# A helical minibinder against a Naasia DUF2017 protein

The target, a DUF2017 family protein from Naasia: MTGFARVGPVLERHFDGQERALLRRLCEELAELMESAGDPAEVVPGDRVVARLLPDPYPDDAAASTEFQGFVRSRLAEDKAGTVRALAHDLSSGDADVGVLVRLDEQRIEVWLRGLTDLRLALFERAEEEWDRSQRRSLEQLLDWLGWLLSDLLDQLDG

The starting binder, 64 residues long: PRTEEEKEELRKILEEIHRIIFKAVAKALLELYKQGEISEDELFQGISKITNELNMIIEEIVNQ

Predicted starting complex, target first:
Amino acid sequence: MTGFARVGPVLERHFDGQERALLRRLCEELAELMESAGDPAEVVPGDRVVARLLPDPYPDDAAASTEFQGFVRSRLAEDKAGTVRALAHDLSSGDADVGVLVRLDEQRIEVWLRGLTDLRLALFERAEEEWDRSQRRSLEQLLDWLGWLLSDLLDQLDG
Amino acid sequence: PRTEEEKEELRKILEEIHRIIFKAVAKALLELYKQGEISEDELFQGISKITNELNMIIEEIVNQ
């Protein structure tokens, strides 16, 4: 597997059509979940991914929890949805070929670090919930691939 | 290098520690906001930052 390479001030990596489609789909699914979780008109009861990405510091105090979430929940959810949608957009360049060359400057690197981290946390929670061994193994393979990608990106920043 | 079982156990330990840290920081930020020491935007930016930093640290340590 070929990682990111530094080219002047940016990091570059080619994503083939399968990698591109998979990562975009994961980003879009998480963005939709965050948008739903941040919408007060939509109830998202007990979702483990939502609880992990939109944490509540008052789990045993409903009044404090309601107050805290009133200040933070919608805005944090929008921020997280925006991050993974920006990541997906980086995979949506106008090139006509099957894959895409992703180029990340310093600000885009931060988007990718946050987005990949949140995607891994979401997949971890979904894998823990999954009772079907075949589907659980598939989720774990996605976790491993995203973990490799995240680790590769971090290694380029260290030197 | 860690086995997958060791990584899962380490993740659970780190997640509990980070929940404790998150609770303390989030409560402190809300108190500062209620006292007028920080704005609503500063409260949000602080919560967003600590959430992202704690999550990234867990993934960095576990993924090694």

The binder lays two helices across a mostly helical surface. At one end of the site, it meets the target's P55–Y58 loop and neighboring F68, F71 and V72. In the middle lie target R52, D79 and K80, and beyond them R120, F124 and E128. All structures and binding effects here are inferred by computation, and none has been observed experimentally. Each round mutates the baseline, meaning the best design so far.

## The face around target F71 and D79

Round 1 is S48Y/N52D, on helix 2. Binder S48 hydrogen-bonds to target D79, while binder N52 hydrogen-bonds to target K80 and rests against R114. The pair scores below the baseline. No reliable pose emerges, so the cause is uncertain, though tyrosine may be too bulky for the serine's place.

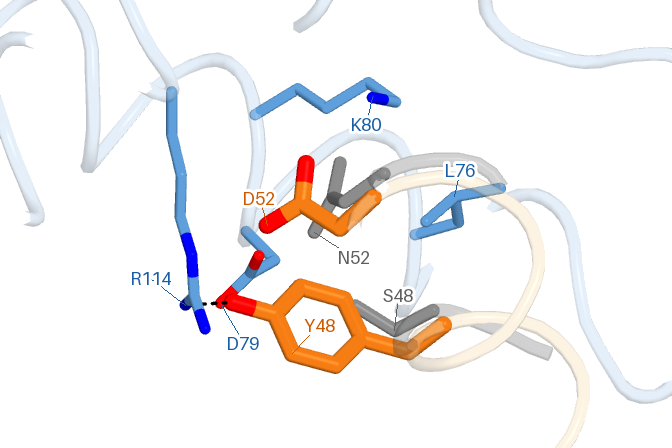
S48Y/N52D near target D79, K80 and R114, with old side chains gray, new ones orange and target residues blue. In every panel, a dashed line is a polar contact in that particular model; only those that persist from model to model count as bonds in the text.

In round 2, L43A/F44L changes the leucine on target F71 and the phenylalanine on target R75, L76 and D79. Computed binding goes down sharply, and the binder cannot be placed with confidence. Shrinking adjacent hydrophobic side chains probably removes too much buried surface.

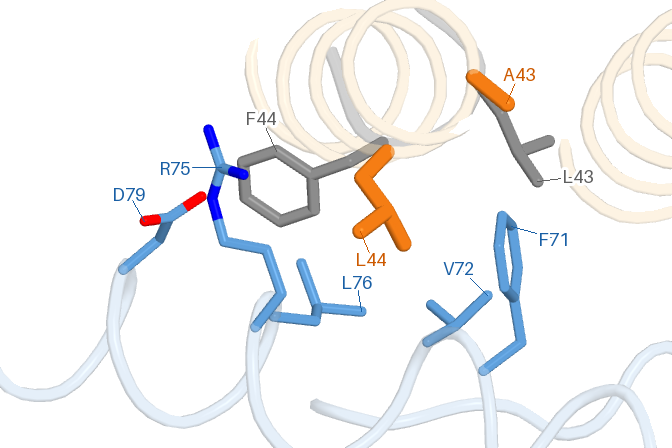
L43A/F44L beside target F71, V72, R75, L76 and D79.

Round 3, A26V/F44Y, alters that phenylalanine along with the helix 1 alanine lying against target P57 and F68. It is predicted to weaken binding. The binder adopts another pose, with V26 grazing target L154 and L157, and Y44 meeting R120, L121, L150 and the G147 backbone. Either the added bulk or the hydroxyl could disfavor the original fit.

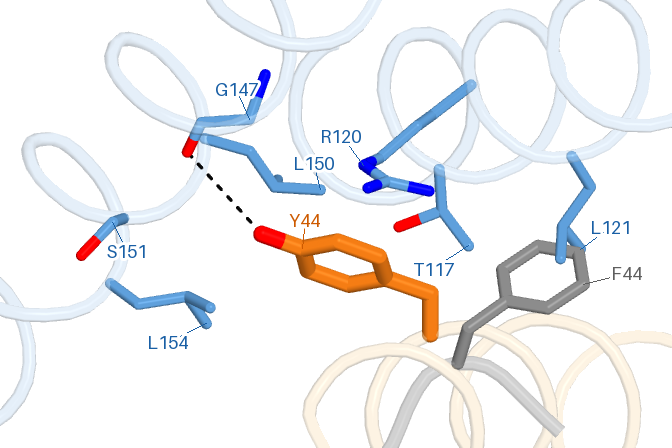
F44Y near target R120, L121, G147 and L150, with the old binder overlaid on the new pose.

## The target's P57 loop and F71

Round 4 tests K23L alone, where the binder's lysine lies against target P57. The mutant scores far below the baseline and has no dependable pose. Leucine might seem a natural partner for proline, but lysine may suit this spot by offering a flexible stem for packing and a charged tip for solvent.

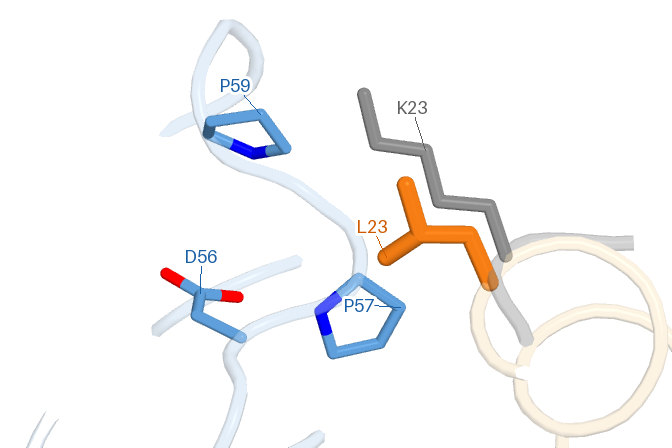
K23L beside target D56, P57 and P59.

L43K, in round 5, puts a charge on the residue touching target F71. Computed binding is essentially unchanged. The pose is different, however, with K43 hydrogen-bonding to target S151, so this is no evidence that F71 accepts a lysine. The baseline stays.

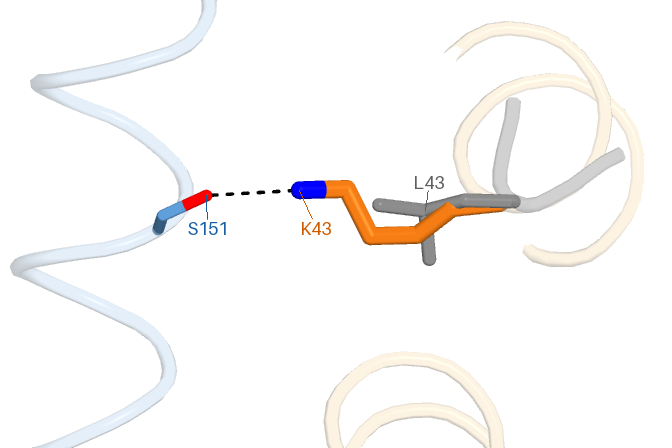
L43K near target S151, with the old binder overlaid on the new pose.

## Along target R52, K80 and R120

Round 6 combines T51L/N55H/M56L on helix 2. T51 touches target P55, N55 hydrogen-bonds to target R52 and contacts L121, and M56 lies across target L113, R114 and T117. The variant scores level with the baseline and is set aside. L51 adds target L76, but H55 loses the hydrogen bond and L56 keeps only L113, so gains and losses may cancel.

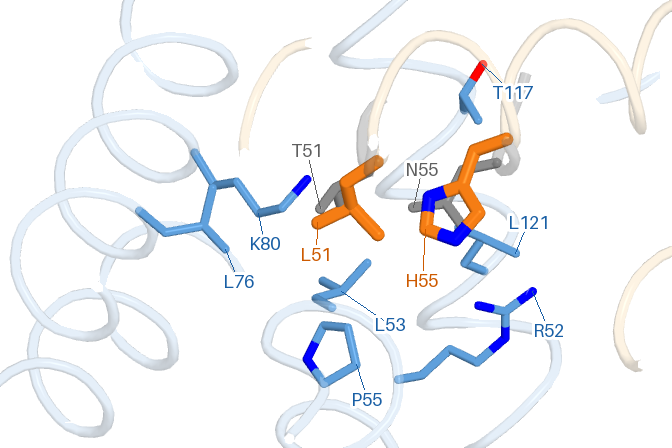
T51L and N55H among target R52, P55, L76 and L121.

Round 7 brings N63Y, replacing an asparagine hydrogen-bonded to the backbone of target G147. Predicted binding barely moves, and the baseline holds. The ring reaches target R120, G147, W148 and S151, and its hydrogen bond goes to the W148 backbone. Meanwhile binder E15 loses its salt bridge to target R52, perhaps offsetting the extra packing.

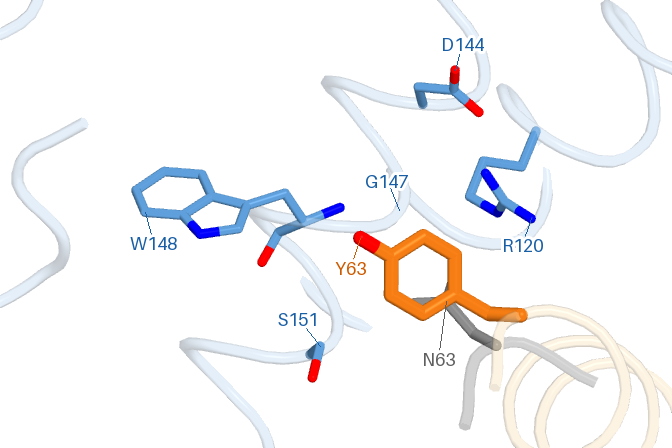
N63Y beside target R120, G147, W148 and S151.

E15Q/F22V makes up round 8. Binder E15 pairs with target R52 but sits near acidic E125, and binder F22 covers target P55 and P57. The combination is predicted to weaken binding greatly, leaving no trustworthy pose. Losing the ring on the prolines is a plausible cause, although the missing charge could also matter.

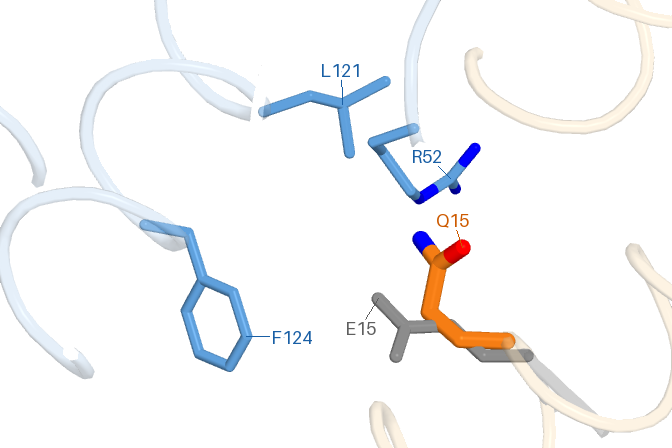
E15Q near target R52, L121 and F124, with the variant overlaid on the earlier design's pose.

Round 9 is E8K/R11Q/T51D. Binder E8 is near target E128, binder R11 lies on target F124 close to R120, and binder T51 touches target P55. Computed binding goes up markedly, and this becomes the baseline. K8 bridges to E128 and packs against F124, despite nearby target R136. Q11 keeps F124 without facing R120 with a positive charge. D51 pairs with target K80, which gives up its hydrogen bond to binder N52. Binder K12 also gains a bridge to E128, and binder F22 reaches target F68. Better charge matching is the likely explanation, but no single mutation can take the credit.

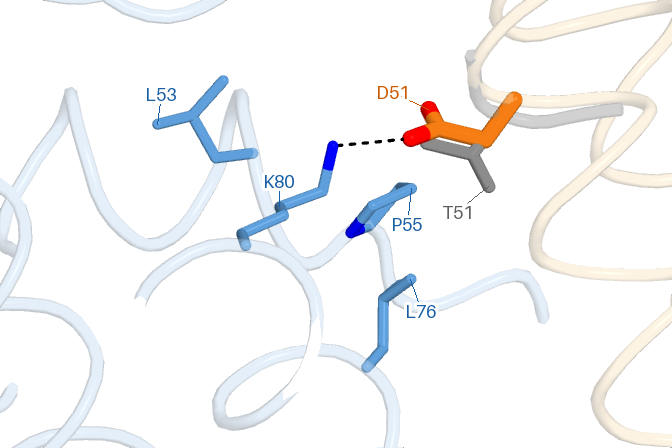
T51D among target L53, P55, L76 and K80.

## The flanks of helix 2

Round 10, S48T, adds a methyl group to the serine bonded to target D79. It scores far below the new baseline. T48 only brushes target L76, D79 and R114, and a new salt bridge between binder E40 and target R75 does not compensate. Branching may misalign the hydroxyl, and a tight space would also fit round 1.

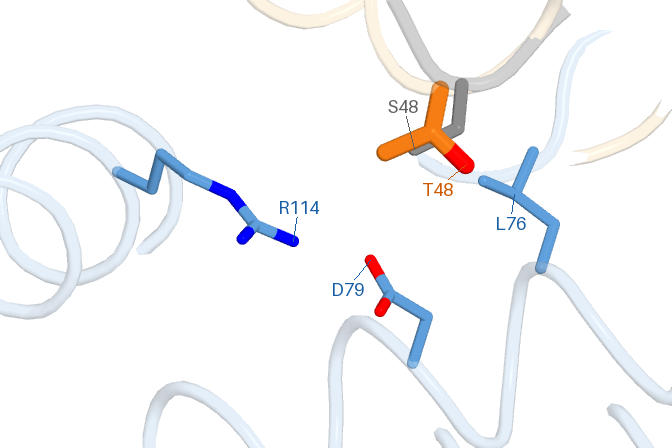
S48T beside target L76, D79 and R114.

In round 11 the mutations are Q45N/E53I/M56L. Binder Q45 and E53 have no persistent partners, while M56 now rests on target L113 and T117. Computed binding goes down. N45 and I53 remain out of contact, L56 shifts to target L154, and binder K8 leaves target F124. As in round 6, leucine covers less of the methionine's patch, though the other mutations may contribute.

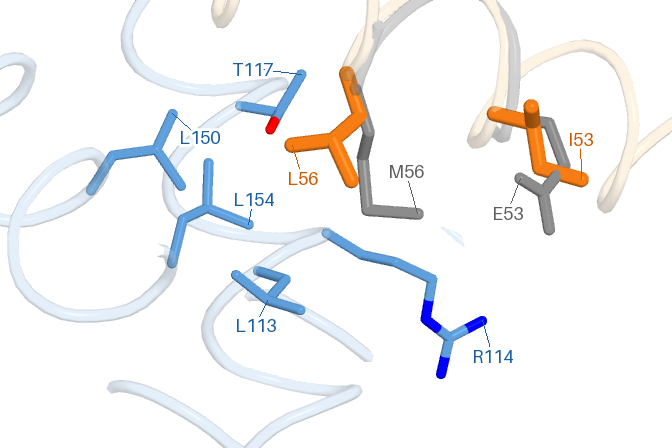
M56L and E53I near target L113, T117 and L154.

Round 12 tries E40Y, at a glutamate just skimming target F71 and R75. The predicted effect is a large weakening of binding. Y40 packs against both and hydrogen-bonds to the F71 backbone, but binder L43 loses F71. The tyrosine may displace a better contact, and it also removes an acid near R75.

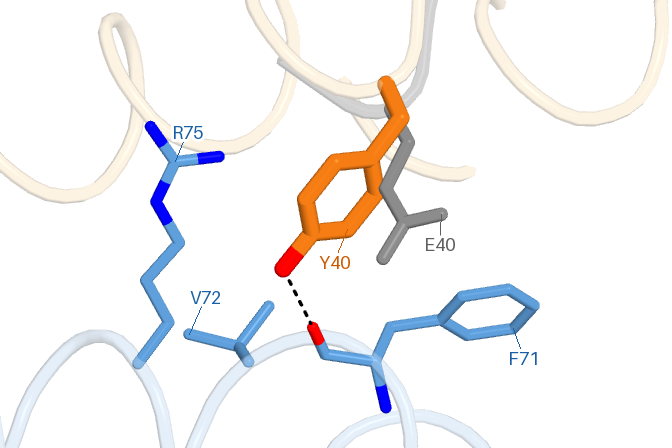
E40Y beside target F71, V72 and R75.

## Around target R120, E128 and R52

E59Q is round 13. The binder's glutamate forms a salt bridge with target R120 and lies against T117 and L150. The mutant scores above the baseline and replaces it. Q59 keeps that packing and hydrogen-bonds to R120, while binder M56 regains target R114. A neutral amide may cost less to bury here than a carboxylate.

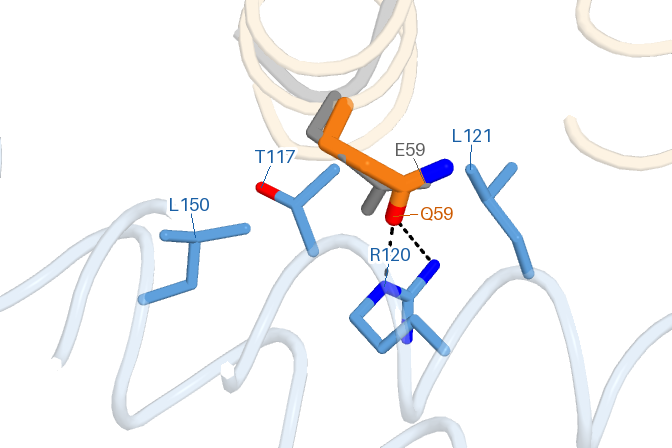
E59Q among target T117, R120, L121 and L150.

Round 14 swaps one base for another, K12R, where the lysine touches target F124 and bridges to E128. Computed binding holds steady, so lysine stays. R12 keeps the bridge but not the F124 contact, suggesting that charge matters more here than shape.

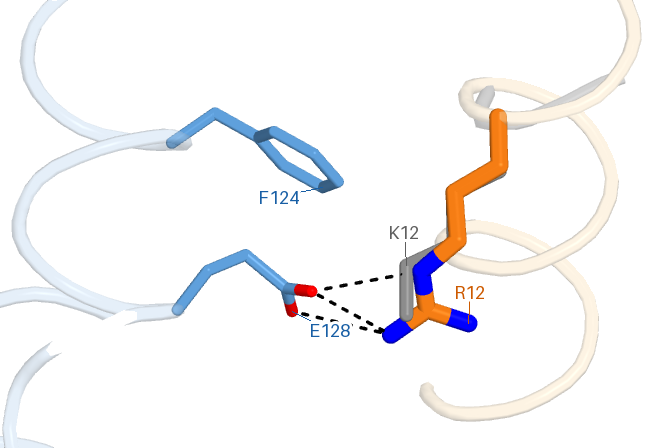
K12R beside target F124 and E128.

Round 15 pairs K23I/N63Q. Binder K23 lies on target P57, and binder N63 now hydrogen-bonds to target R120 while touching G147. The result scores far below the baseline. I23 keeps P57 and Q63 keeps G147, but the R120 bond disappears, binder F22 leaves target F68, and binder M56 leaves target R114. Round 4 casts suspicion on a hydrophobic residue at 23, without clearing Q63.

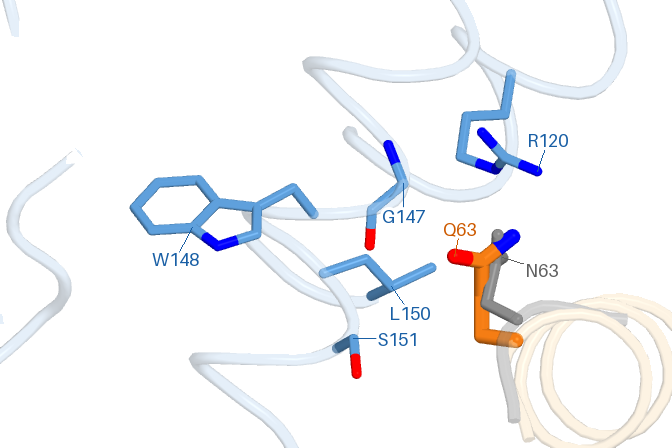
N63Q near target R120, G147 and S151.

In round 16, K7Q/E15N changes a lysine with no lasting target contact and the glutamate paired with target R52 near E125. This is predicted to strengthen binding and becomes the baseline. Q7 has no steady partner either, N15 hydrogen-bonds to R52 and packs against it, and binder H18 joins it there. Keeping R52 engaged without repelling E125 may explain the gain, though K7Q is not tested separately.

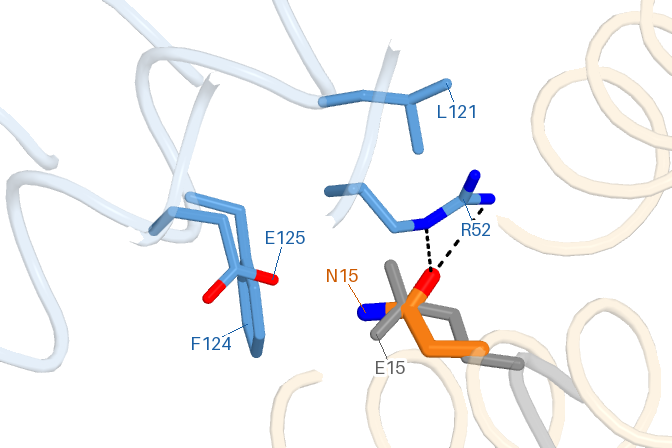
E15N among target R52, F124 and E125.

## The middle of both helices

Round 17 is F22S/I47H/N52L. Binder F22 covers target P55, P57 and F68, binder I47 sits on target F68 and V72, and binder N52 touches target R114. Computed binding goes down steeply. The pose shifts: S22 has no stable contact, H47 moves to target L76, and L52 to target L113. Binder N15 and H18 lose their packing on target R52, and the K12 bridge breaks. Making two hydrophobic residues polar probably undermines the central packing.

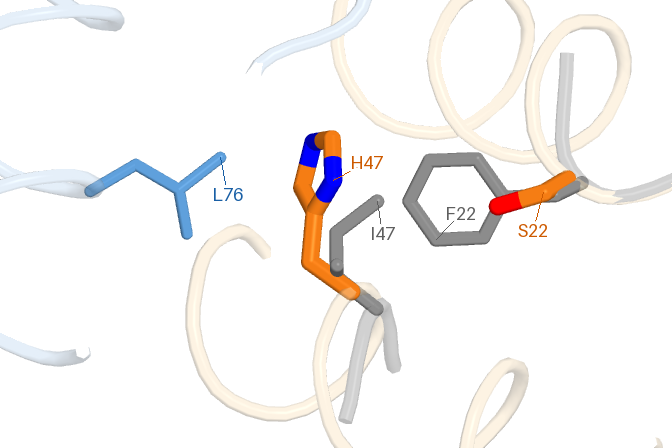
I47H and F22S with target L76, the old binder overlaid on the new pose.

## What the target asks of a binder

The best design is that of round 16, carrying K7Q/E8K/R11Q/E15N/T51D/E59Q. It scores far above the start, with a confidently predicted interface.

Its sequence: PRTEEEQKELQKILNEIHRIIFKAVAKALLELYKQGEISEDELFQGISKIDNELNMIIQEIVNQ

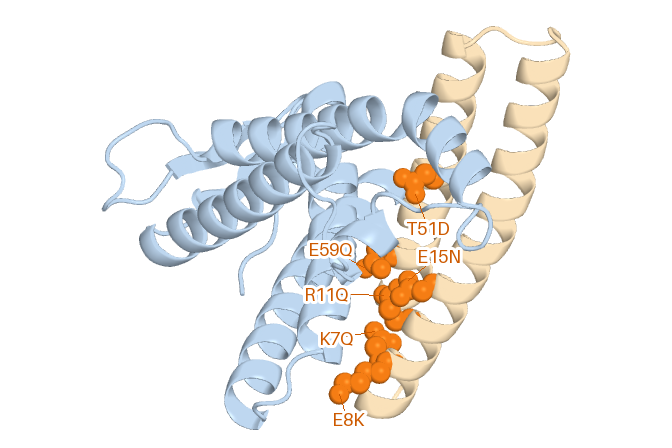
The final complex, target pale blue and binder pale orange, with side chains that differ from the start as orange spheres.

The predictions favor a hydrophobic center, with binder F22, A26, L30, L43, F44 and I47 covering the target's proline loop and its F68, F71, V72 and L76. Methionine looks suitable at binder 56, against target L113 and T117.

Around that center they favor matched charges. Binder K8 and K12 flank target F124 and, in the final model, pair with target E140 and E128 respectively. Binder K34, D41 and D51 meet target E67, R75 and K80. Near target R52 and R120, neutral amides at binder 11, 15 and 59 are favored, though only Q59 is tested alone.

They argue against shrinking the central side chains or making them polar, against aliphatic replacements for binder K23, against enlarging binder S48, and against tyrosine at binder 40. Extra contacts alone do not reliably raise computed binding on this surface.